# Fitting a nanobody to a DUF559 domain

An arginine on a β-strand of the target, a DUF559 domain-containing protein from Agreia sp. Leaf210, meets the starting nanobody twice, through a salt bridge and a hydrogen bond. Around it lie strands that mix hydrophobic and basic side chains, and part of a helix. All structures and binding effects described here come from computation, and none is measured.

Target: MSFFAAFQEQLGDLRNGARVLVKKRGQLRSMSLDILGTSHGQRFAIEYDGEYYHRGKTDHDLAKTAALLDAGYAVVRIREKPLPAVALSHPHLRQIDFGYPRTQKDSGIKAMLAPVVEEATEWLEKLN

Starting nanobody: EVQLVESGGGLVEAGGSLRLSCVASGLTSSIVIMAWFRQVPGQEREFVSHIIWEDGTTYYADSVKGRFTISRDNAKNAMYLQMNELKPDDTAVYYCAADKVLLLDTPGPQFYGFWGQGTQVTVSS

Predicted complex (target, then binder):
């Protein structure tokens, strides 16, 4: 089970891997959103930041988050440990730490994701 | 803050034409898409047309293709909708919409962050 599948169970009608264009420094720039949806008229994006691919990319992560917030999106970033939080504070930004357990059990994946999915979902619902 | 103001609505006979205008003001430099939606009371807003601001690429709902033309004037931050061969079914409040994020699918109205107040178009038979 992926984060997308887990969030879709809770929030419904989500888009996975949506490609969008934003204007950055006067230029159209393409970016992908892991999870895109709406909740009671509030647009949101949920981004899962794997440590391997986001290591050393905090400025890029910041710029992407800032562009979405400027467009009126709520943003949830799920940061795989030990990635630092994006250095931005905003009432429509929530950052959640996540670490995969070292051991897997057969019951494992849905239960492993559930605390993060519940925190993000509850936060999004409270924005309404 | 982006503000959008529509104009050009009115009463017209079936088969006639109208031209709608939408002027954007405020913090407009990050707008990447503008669109027209329309709404009949008791119904959801219906997509009519959009234009990608930078390159002028357009898309139309099937119901208006060949009759309506969307255009832009970047210097004036204005978008237009030329509506020809109007039908009574085109009667609606027409809304200008804009956003700072361009979804590459055809997005519904819930994905546009900035809206005008609307202008009434009434097509009599």

Numbering runs sequentially along each chain and follows no antibody scheme. That arginine is target Arg43, and its partners are binder Asp99 and the backbone of binder Phe111. In the same loop, CDR3, Leu102 and Leu104 form backbone hydrogen bonds with target Leu21 and Arg19. CDR1 and CDR2 lie near target Lys23 and Leu28.

Each mutant is built on, and compared with, the best design so far, called the template.

## 1. K100R

What happens when CDR3's Lys100 becomes arginine?

Result: K100R is predicted to be severely damaging. Lys100 rests against target Asp70 and Ala71 in the helix and forms a salt bridge with Asp70. Arginine keeps the positive charge in a larger, flatter group, but the mutant cannot be placed reliably on the target, so no contacts are available to explain the loss.

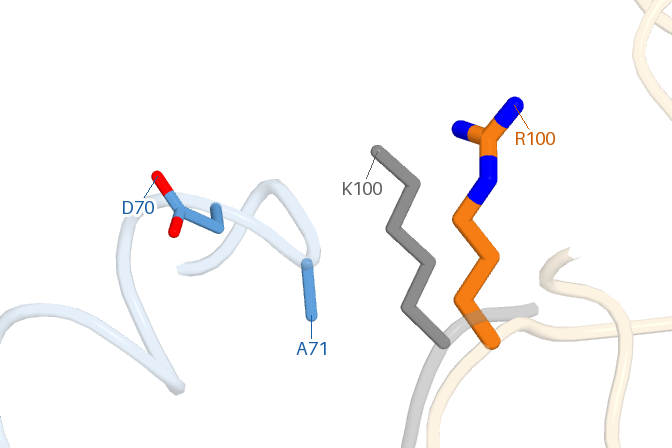
K100R beside target Asp70 and Ala71, with the old side chain gray, the new one orange and target residues blue. Each close-up shows one of several predicted models, with close polar atoms joined by dashes; a bond that most other predictions lack is treated as absent in the text.

## 2. E54L

How does leucine compare with glutamate at position 54 in CDR2?

Result: E54L is predicted to be neutral. Glu54 pairs with target Lys23 and touches target Leu28. Leucine gives up the salt bridge and lies against target Gln27 and Leu28, so added packing may offset the lost charge pair. The template keeps Glu54.

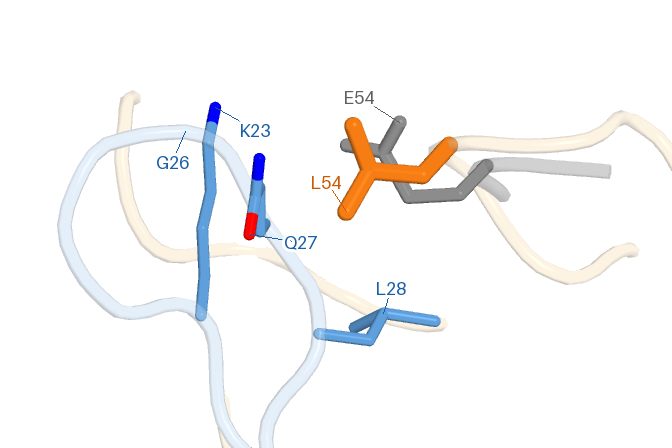
E54L with target Lys23, Gly26, Gln27 and Leu28.

## 3. G113P

What does proline do in place of Gly113, late in CDR3?

Result: The modelled interface deteriorates sharply with G113P. Gly113 only grazes target Arg43, and the mutant yields no trustworthy complex. Proline restricts the backbone and removes an amide hydrogen, which may disturb the shape of the binding loop.

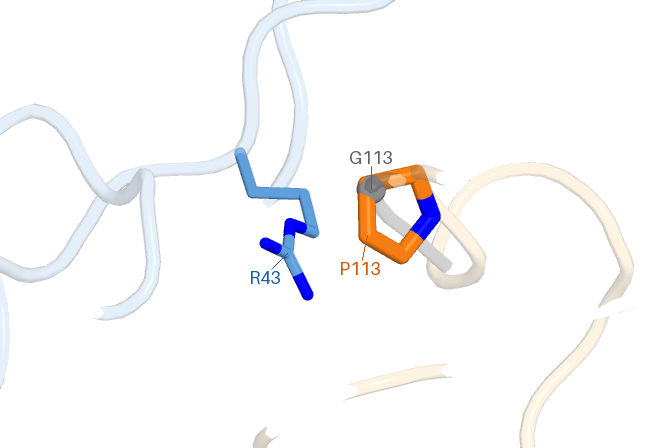
G113P near target Arg43.

## 4. T106D

What follows from replacing CDR3's Thr106 with aspartate?

Result: T106D is predicted to boost binding, and the mutant becomes the template. Thr106 has no consistent partner, whereas Asp106 hydrogen-bonds through its backbone to target Arg15. A negative charge near that arginine plausibly helps too, although this model shows no salt bridge between them.

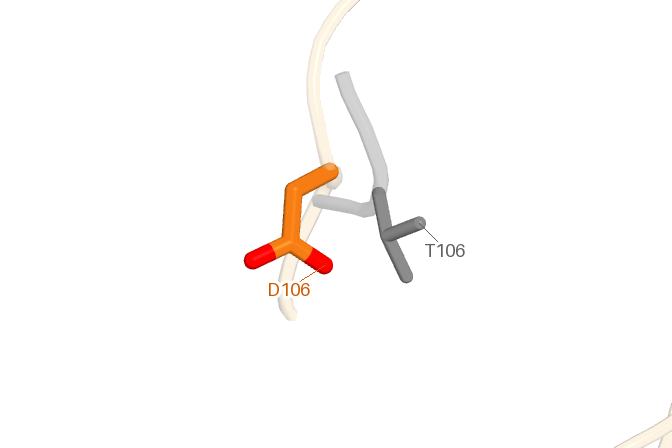
T106D, with no target residue near enough to be drawn.

## 5. L103E

How does glutamate fare at position 103, in the middle of CDR3?

Result: L103E is expected to reduce affinity greatly. Leu103 packs against target Leu36. Glu103 reaches target Arg15 for a salt bridge, but also sits among target Ala18, Val20 and Leu36. Shielding a carboxylate from water in such nonpolar surroundings probably costs more than the pairing returns. Neighboring contacts shift as well, and binder Lys100 loses its salt bridge to target Asp70.

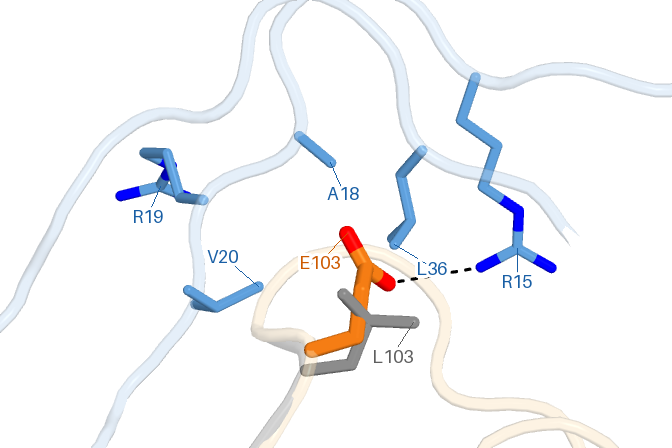
L103E among target Arg15, Ala18, Arg19, Val20 and Leu36.

## 6. L103V

And what of valine at the same position?

Result: L103V is predicted to be advantageous and joins the template. Val103 touches target Leu36 just as leucine does, so the contacts leave the gain unexplained; a compact, β-branched residue may suit this extended stretch of backbone. The salt bridge from binder Lys100 to target Asp70 disappears here too, which suggests that its loss is not the main trouble with L103E.

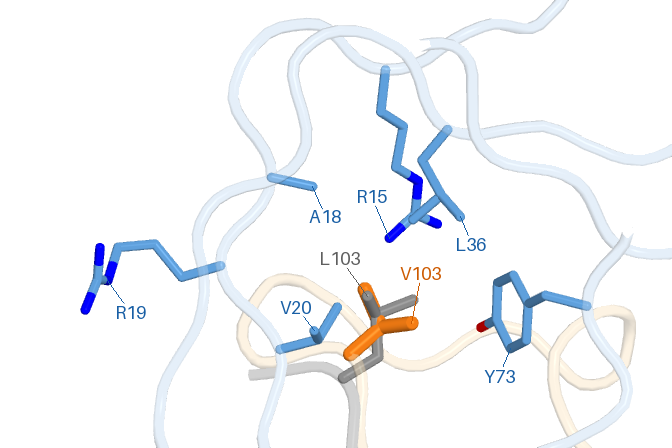
L103V with target Arg15, Ala18, Arg19, Val20, Leu36 and Tyr73.

## 7. G113R

What is the effect of arginine in place of Gly113?

Result: G113R is predicted to be tolerated, without benefit, and is not retained. Where glycine hardly reaches target Arg43, Arg113 brings a like charge close to it, at no evident net cost. The position apparently has room for a side chain, which points to backbone restriction as proline's problem.

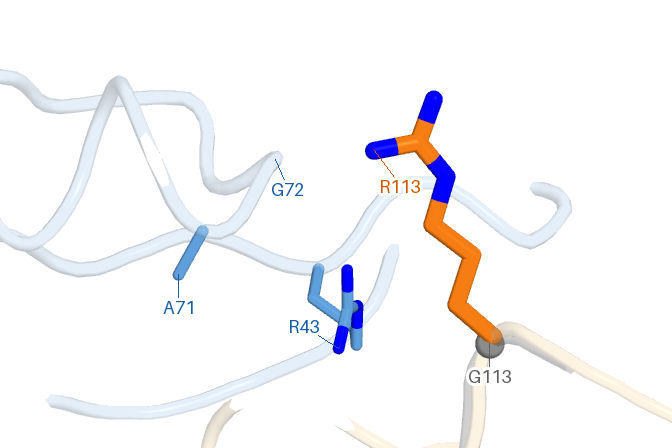
G113R with target Arg43, Ala71 and Gly72.

## 8. I52L

How does exchanging CDR2's Ile52 for its isomer leucine affect the design?

Result: Predicted binding is essentially unchanged by I52L, so the template stands. Ile52 skims target Leu21 and Leu28, while Leu52 packs properly against Leu21. Meanwhile binder Phe111 loses contact with target Arg15, and the two changes may cancel.

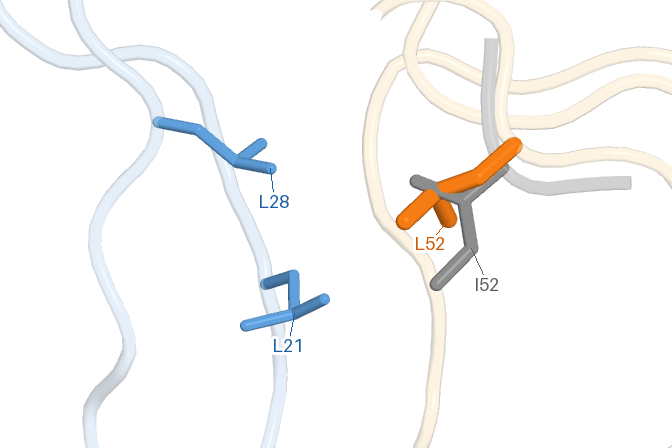
I52L beside target Leu21 and Leu28.

## 9. S30G/K100R/G113K

What happens with glycine at 30 in CDR1, arginine at 100 and lysine at 113 together?

Result: The modelled interface improves with S30G/K100R/G113K, and all three are carried forward. Gly30, like serine, only brushes target Lys23. Arg100 keeps contact with target Ala71 but lacks lysine's hydrogen bond to the backbone of target Asp70. Lys113 now lies against target Arg43, which binder Phe111 stops packing against, and binder Ser29 and Glu54 lose their bonds to target Lys23.

These contacts do not account for the gain, and no single mutation can be credited. K100R alone is predicted to be severely damaging in the starting design, so its effect evidently depends on the surrounding sequence.

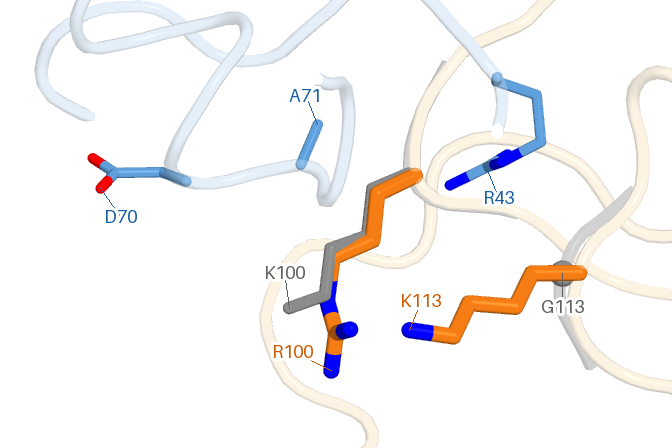
K100R and G113K with target Arg43, Asp70 and Ala71.

## 10. F111W

How does tryptophan compare with CDR3's Phe111?

Result: F111W is predicted to be neutral, and phenylalanine stays. Phe111 covers target Leu36, Gly37 and Thr38, with its backbone bonded to target Arg43. Trp111 preserves all this and adds packing against target Arg15 and Arg43, while binder Val103 reaches target Val20. The larger ring fits, but wider contact need not mean tighter predicted binding.

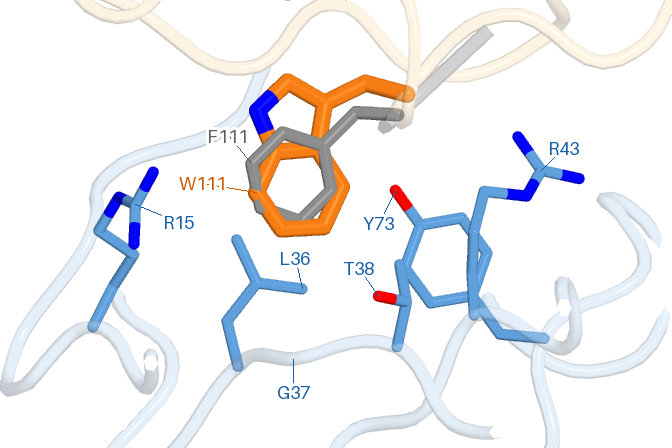
F111W with target Arg15, Leu36, Gly37, Thr38, Arg43 and Tyr73.

## 11. E54D/R100W/Q110D

What comes of aspartates at 54 and 110 combined with tryptophan at 100?

Result: E54D/R100W/Q110D is predicted to diminish binding and is set aside. Asp54 forms a salt bridge with target Lys23, which Glu54 now scarcely touches, and the backbones of binder Ser29 and Ile31 also bond to that lysine. Trp100 meets target Ala71 as arginine does. Asp110, however, loses glutamine's packing against target Thr38. That loss, or removing a positive charge near target Asp70, could outweigh the new bonds; this mutant cannot separate the causes.

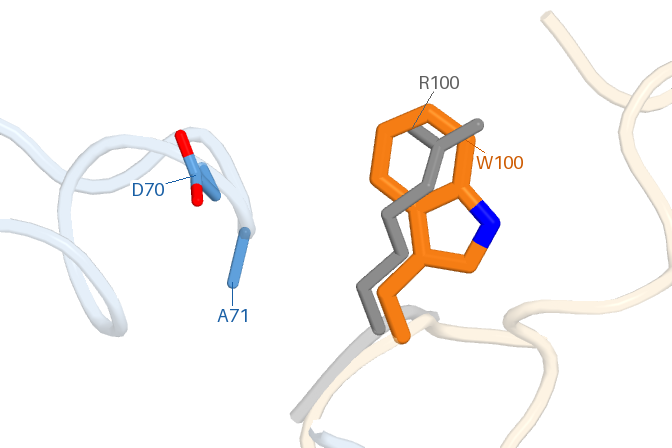
R100W beside target Asp70 and Ala71.

## 12. L102D

What does aspartate do in place of CDR3's Leu102?

Result: L102D is predicted to be deleterious, and leucine remains. Both residues form a backbone hydrogen bond with target Leu21 and touch its side chain. With the same contacts on either side, the difference is probably chemical: leucine offers Leu21 a hydrophobic partner, whereas aspartate sheds water with no compensating charge.

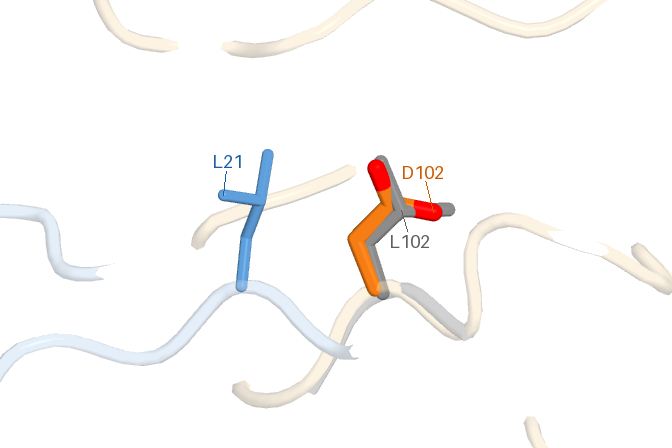
L102D against target Leu21.

## 13. D99E/L102I/V103E

How does CDR3 respond to glutamates at 99 and 103 with isoleucine at 102?

Result: D99E/L102I/V103E is expected to reduce affinity drastically and is discarded. The template's Asp99 pairs with target Arg43, Leu102 engages target Leu21, and Val103 touches target Leu36. No dependable binding arrangement emerges for the mutant. Glu103 is a likely contributor, given mutant 5, but the other two mutations may share the blame.

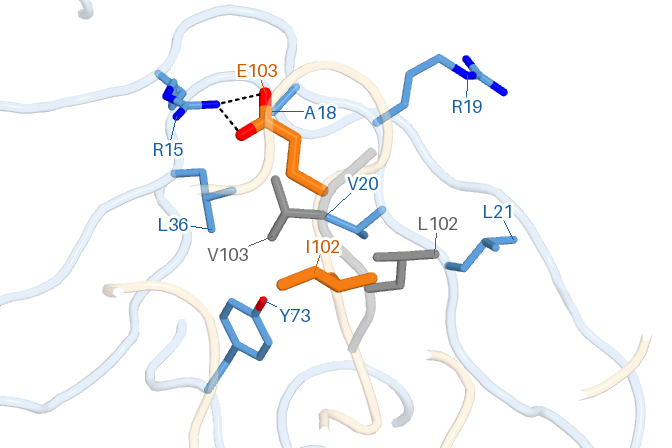
V103E and L102I with target Arg15, Ala18, Arg19, Val20, Leu21, Leu36 and Tyr73.

## 14. I52L/L102M/V103I

What is the outcome of three hydrophobic exchanges, to Leu52, Met102 and Ile103?

Result: With I52L/L102M/V103I the modelled interface deteriorates, so the template is kept. Leu52 gains packing against target Leu21, Met102 preserves leucine's contacts there, and Ile103 adds target Val20 to Leu36. Binder Glu54 regains target Lys23, but binder Val32 leaves target Val22, and binder Asp106 trades the salt bridge it now has with target Arg15 for a backbone hydrogen bond. Since I52L alone is predicted to be neutral in an earlier template, a subtle misfit at 102 or 103 seems the likelier cause.

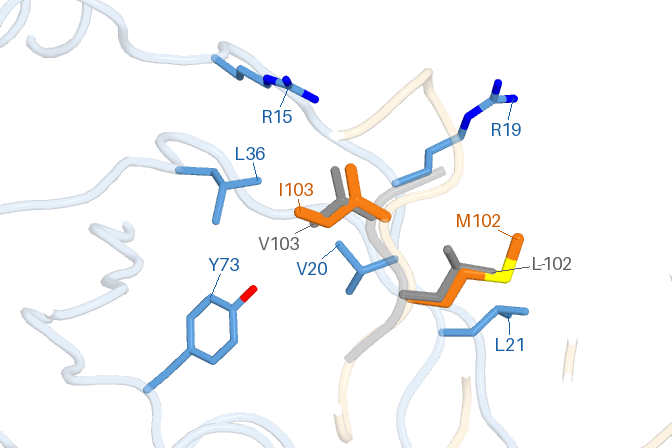
V103I and L102M with target Arg15, Arg19, Val20, Leu21, Leu36 and Tyr73.

## 15. I33V/I52V/F111W

What do valines at 33 in CDR1 and 52 in CDR2 do alongside tryptophan at 111?

Result: I33V/I52V/F111W is predicted to be beneficial and becomes the template. Neither residue at 33 holds a steady target contact, and Val52 withdraws from target Leu21, merely skimming Leu28. Trp111 retains phenylalanine's contacts and adds target Arg15. Binder Asp106 also packs against that arginine, and binder Val103 reaches target Val20. Because F111W alone makes no predicted difference, the gain seems to need one or both valines, perhaps through packing within the nanobody.

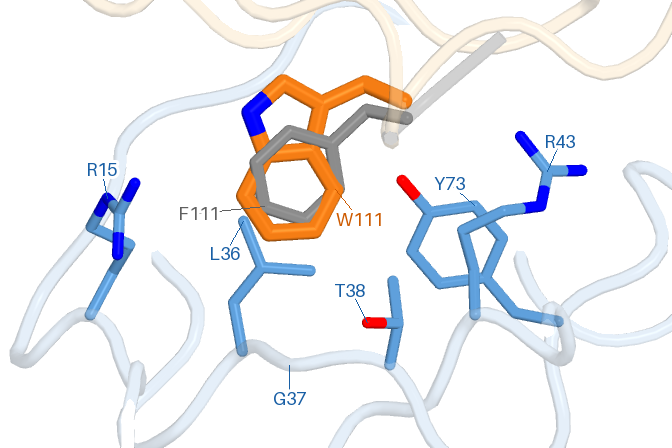
F111W amid target Arg15, Leu36, Gly37, Thr38, Arg43 and Tyr73.

## 16. L104S/Q110P/W111F

How does the design fare with serine at 104, proline at 110 and phenylalanine again at 111?

Result: L104S/Q110P/W111F is predicted to be damaging and is not adopted. Ser104 keeps the backbone pairing with target Arg19 and adds hydrogen bonds to Arg19 and Arg15, but loses leucine's contact with target Leu21. Pro110 barely reaches target Thr38. Phe111 packs against target Arg43 in place of Arg15 and lacks the backbone bond to Arg43, while binder Asp106 lets go of target Arg15. The new hydrogen bonds apparently cannot repay these combined losses.

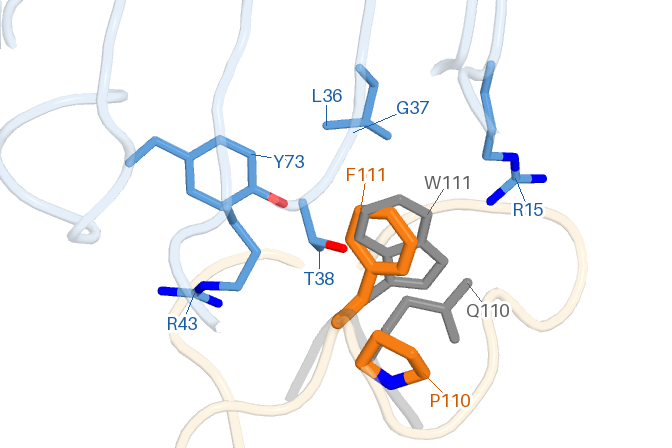
W111F and Q110P with target Arg15, Leu36, Gly37, Thr38, Arg43 and Tyr73.

## 17. V32P/Q110S/Y112L

What results from proline at 32 in CDR1, with serine at 110 and leucine at 112 in CDR3?

Result: V32P/Q110S/Y112L is predicted to diminish binding steeply, leaving the template unchanged. Val32 nestles against target Leu21, Val22 and Leu28, Gln110 rests on target Thr38, and Tyr112 only grazes target Arg43. The mutant's position on the target is too uncertain to interpret. Proline may distort CDR1 at a hydrophobic contact, though any of the three mutations could contribute.

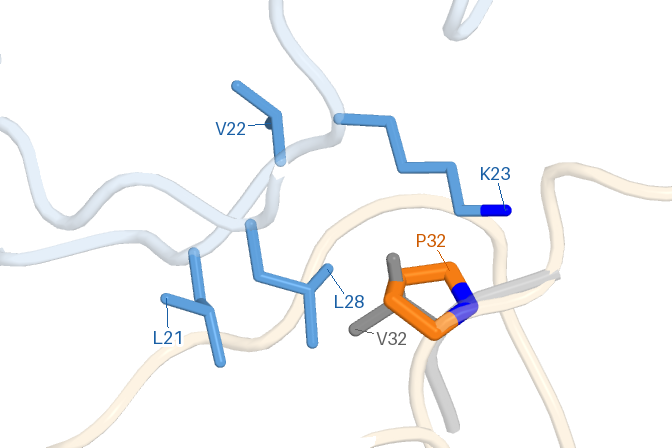
V32P with target Leu21, Val22, Lys23 and Leu28.

## The resulting design

The best design is mutant 15, which carries S30G/I33V/I52V/K100R/L103V/T106D/F111W/G113K. Its interface is modelled with confidence, and it is predicted to bind far better than the starting nanobody.

Final sequence: EVQLVESGGGLVEAGGSLRLSCVASGLTSGIVVMAWFRQVPGQEREFVSHIVWEDGTTYYADSVKGRFTISRDNAKNAMYLQMNELKPDDTAVYYCAADRVLVLDDPGPQWYKFWGQGTQVTVSS

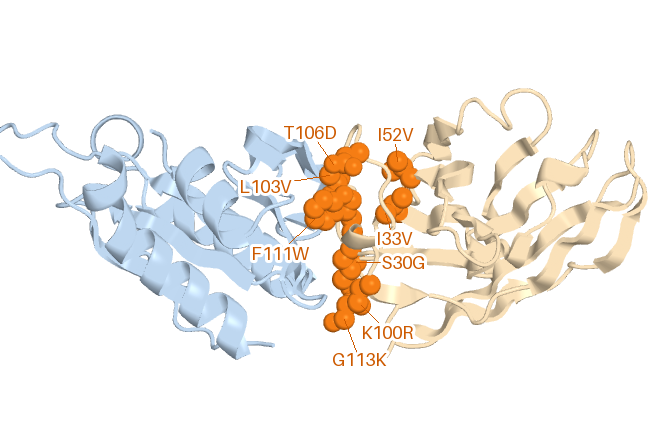
The whole final complex, with the target pale blue, the binder pale orange and the side chains that differ from the start as orange spheres.

## What this target wants

The predictions favor a CDR3 that pairs its backbone with target Arg19 and Leu21 and presents hydrophobic side chains along that strand. Binder Val101 meets target Val20, Val22 and Tyr73; Leu102 and Leu104 cover target Leu21; and a compact Val103 fits against target Val20 and Leu36. From CDR1, Val32 extends this patch to target Leu28.

Around that core, the favored design places Asp106 by target Arg15 and Asp99 by target Arg43. It has an aromatic ring at 111 over target Leu36, Gly37 and Thr38, with Gln110 also on Thr38. Position 100, by the target's helix, stays basic, though the choice of lysine or arginine depends on context. Salt bridges to target Lys23 and Asp70 appear dispensable.

The predictions argue against acidic residues at 102 or 103, even where a salt bridge is on offer, and against proline at 113. Proline at 32, serine at 104 and replacements of Gln110 deserve caution, though each appears only in combination with other mutations.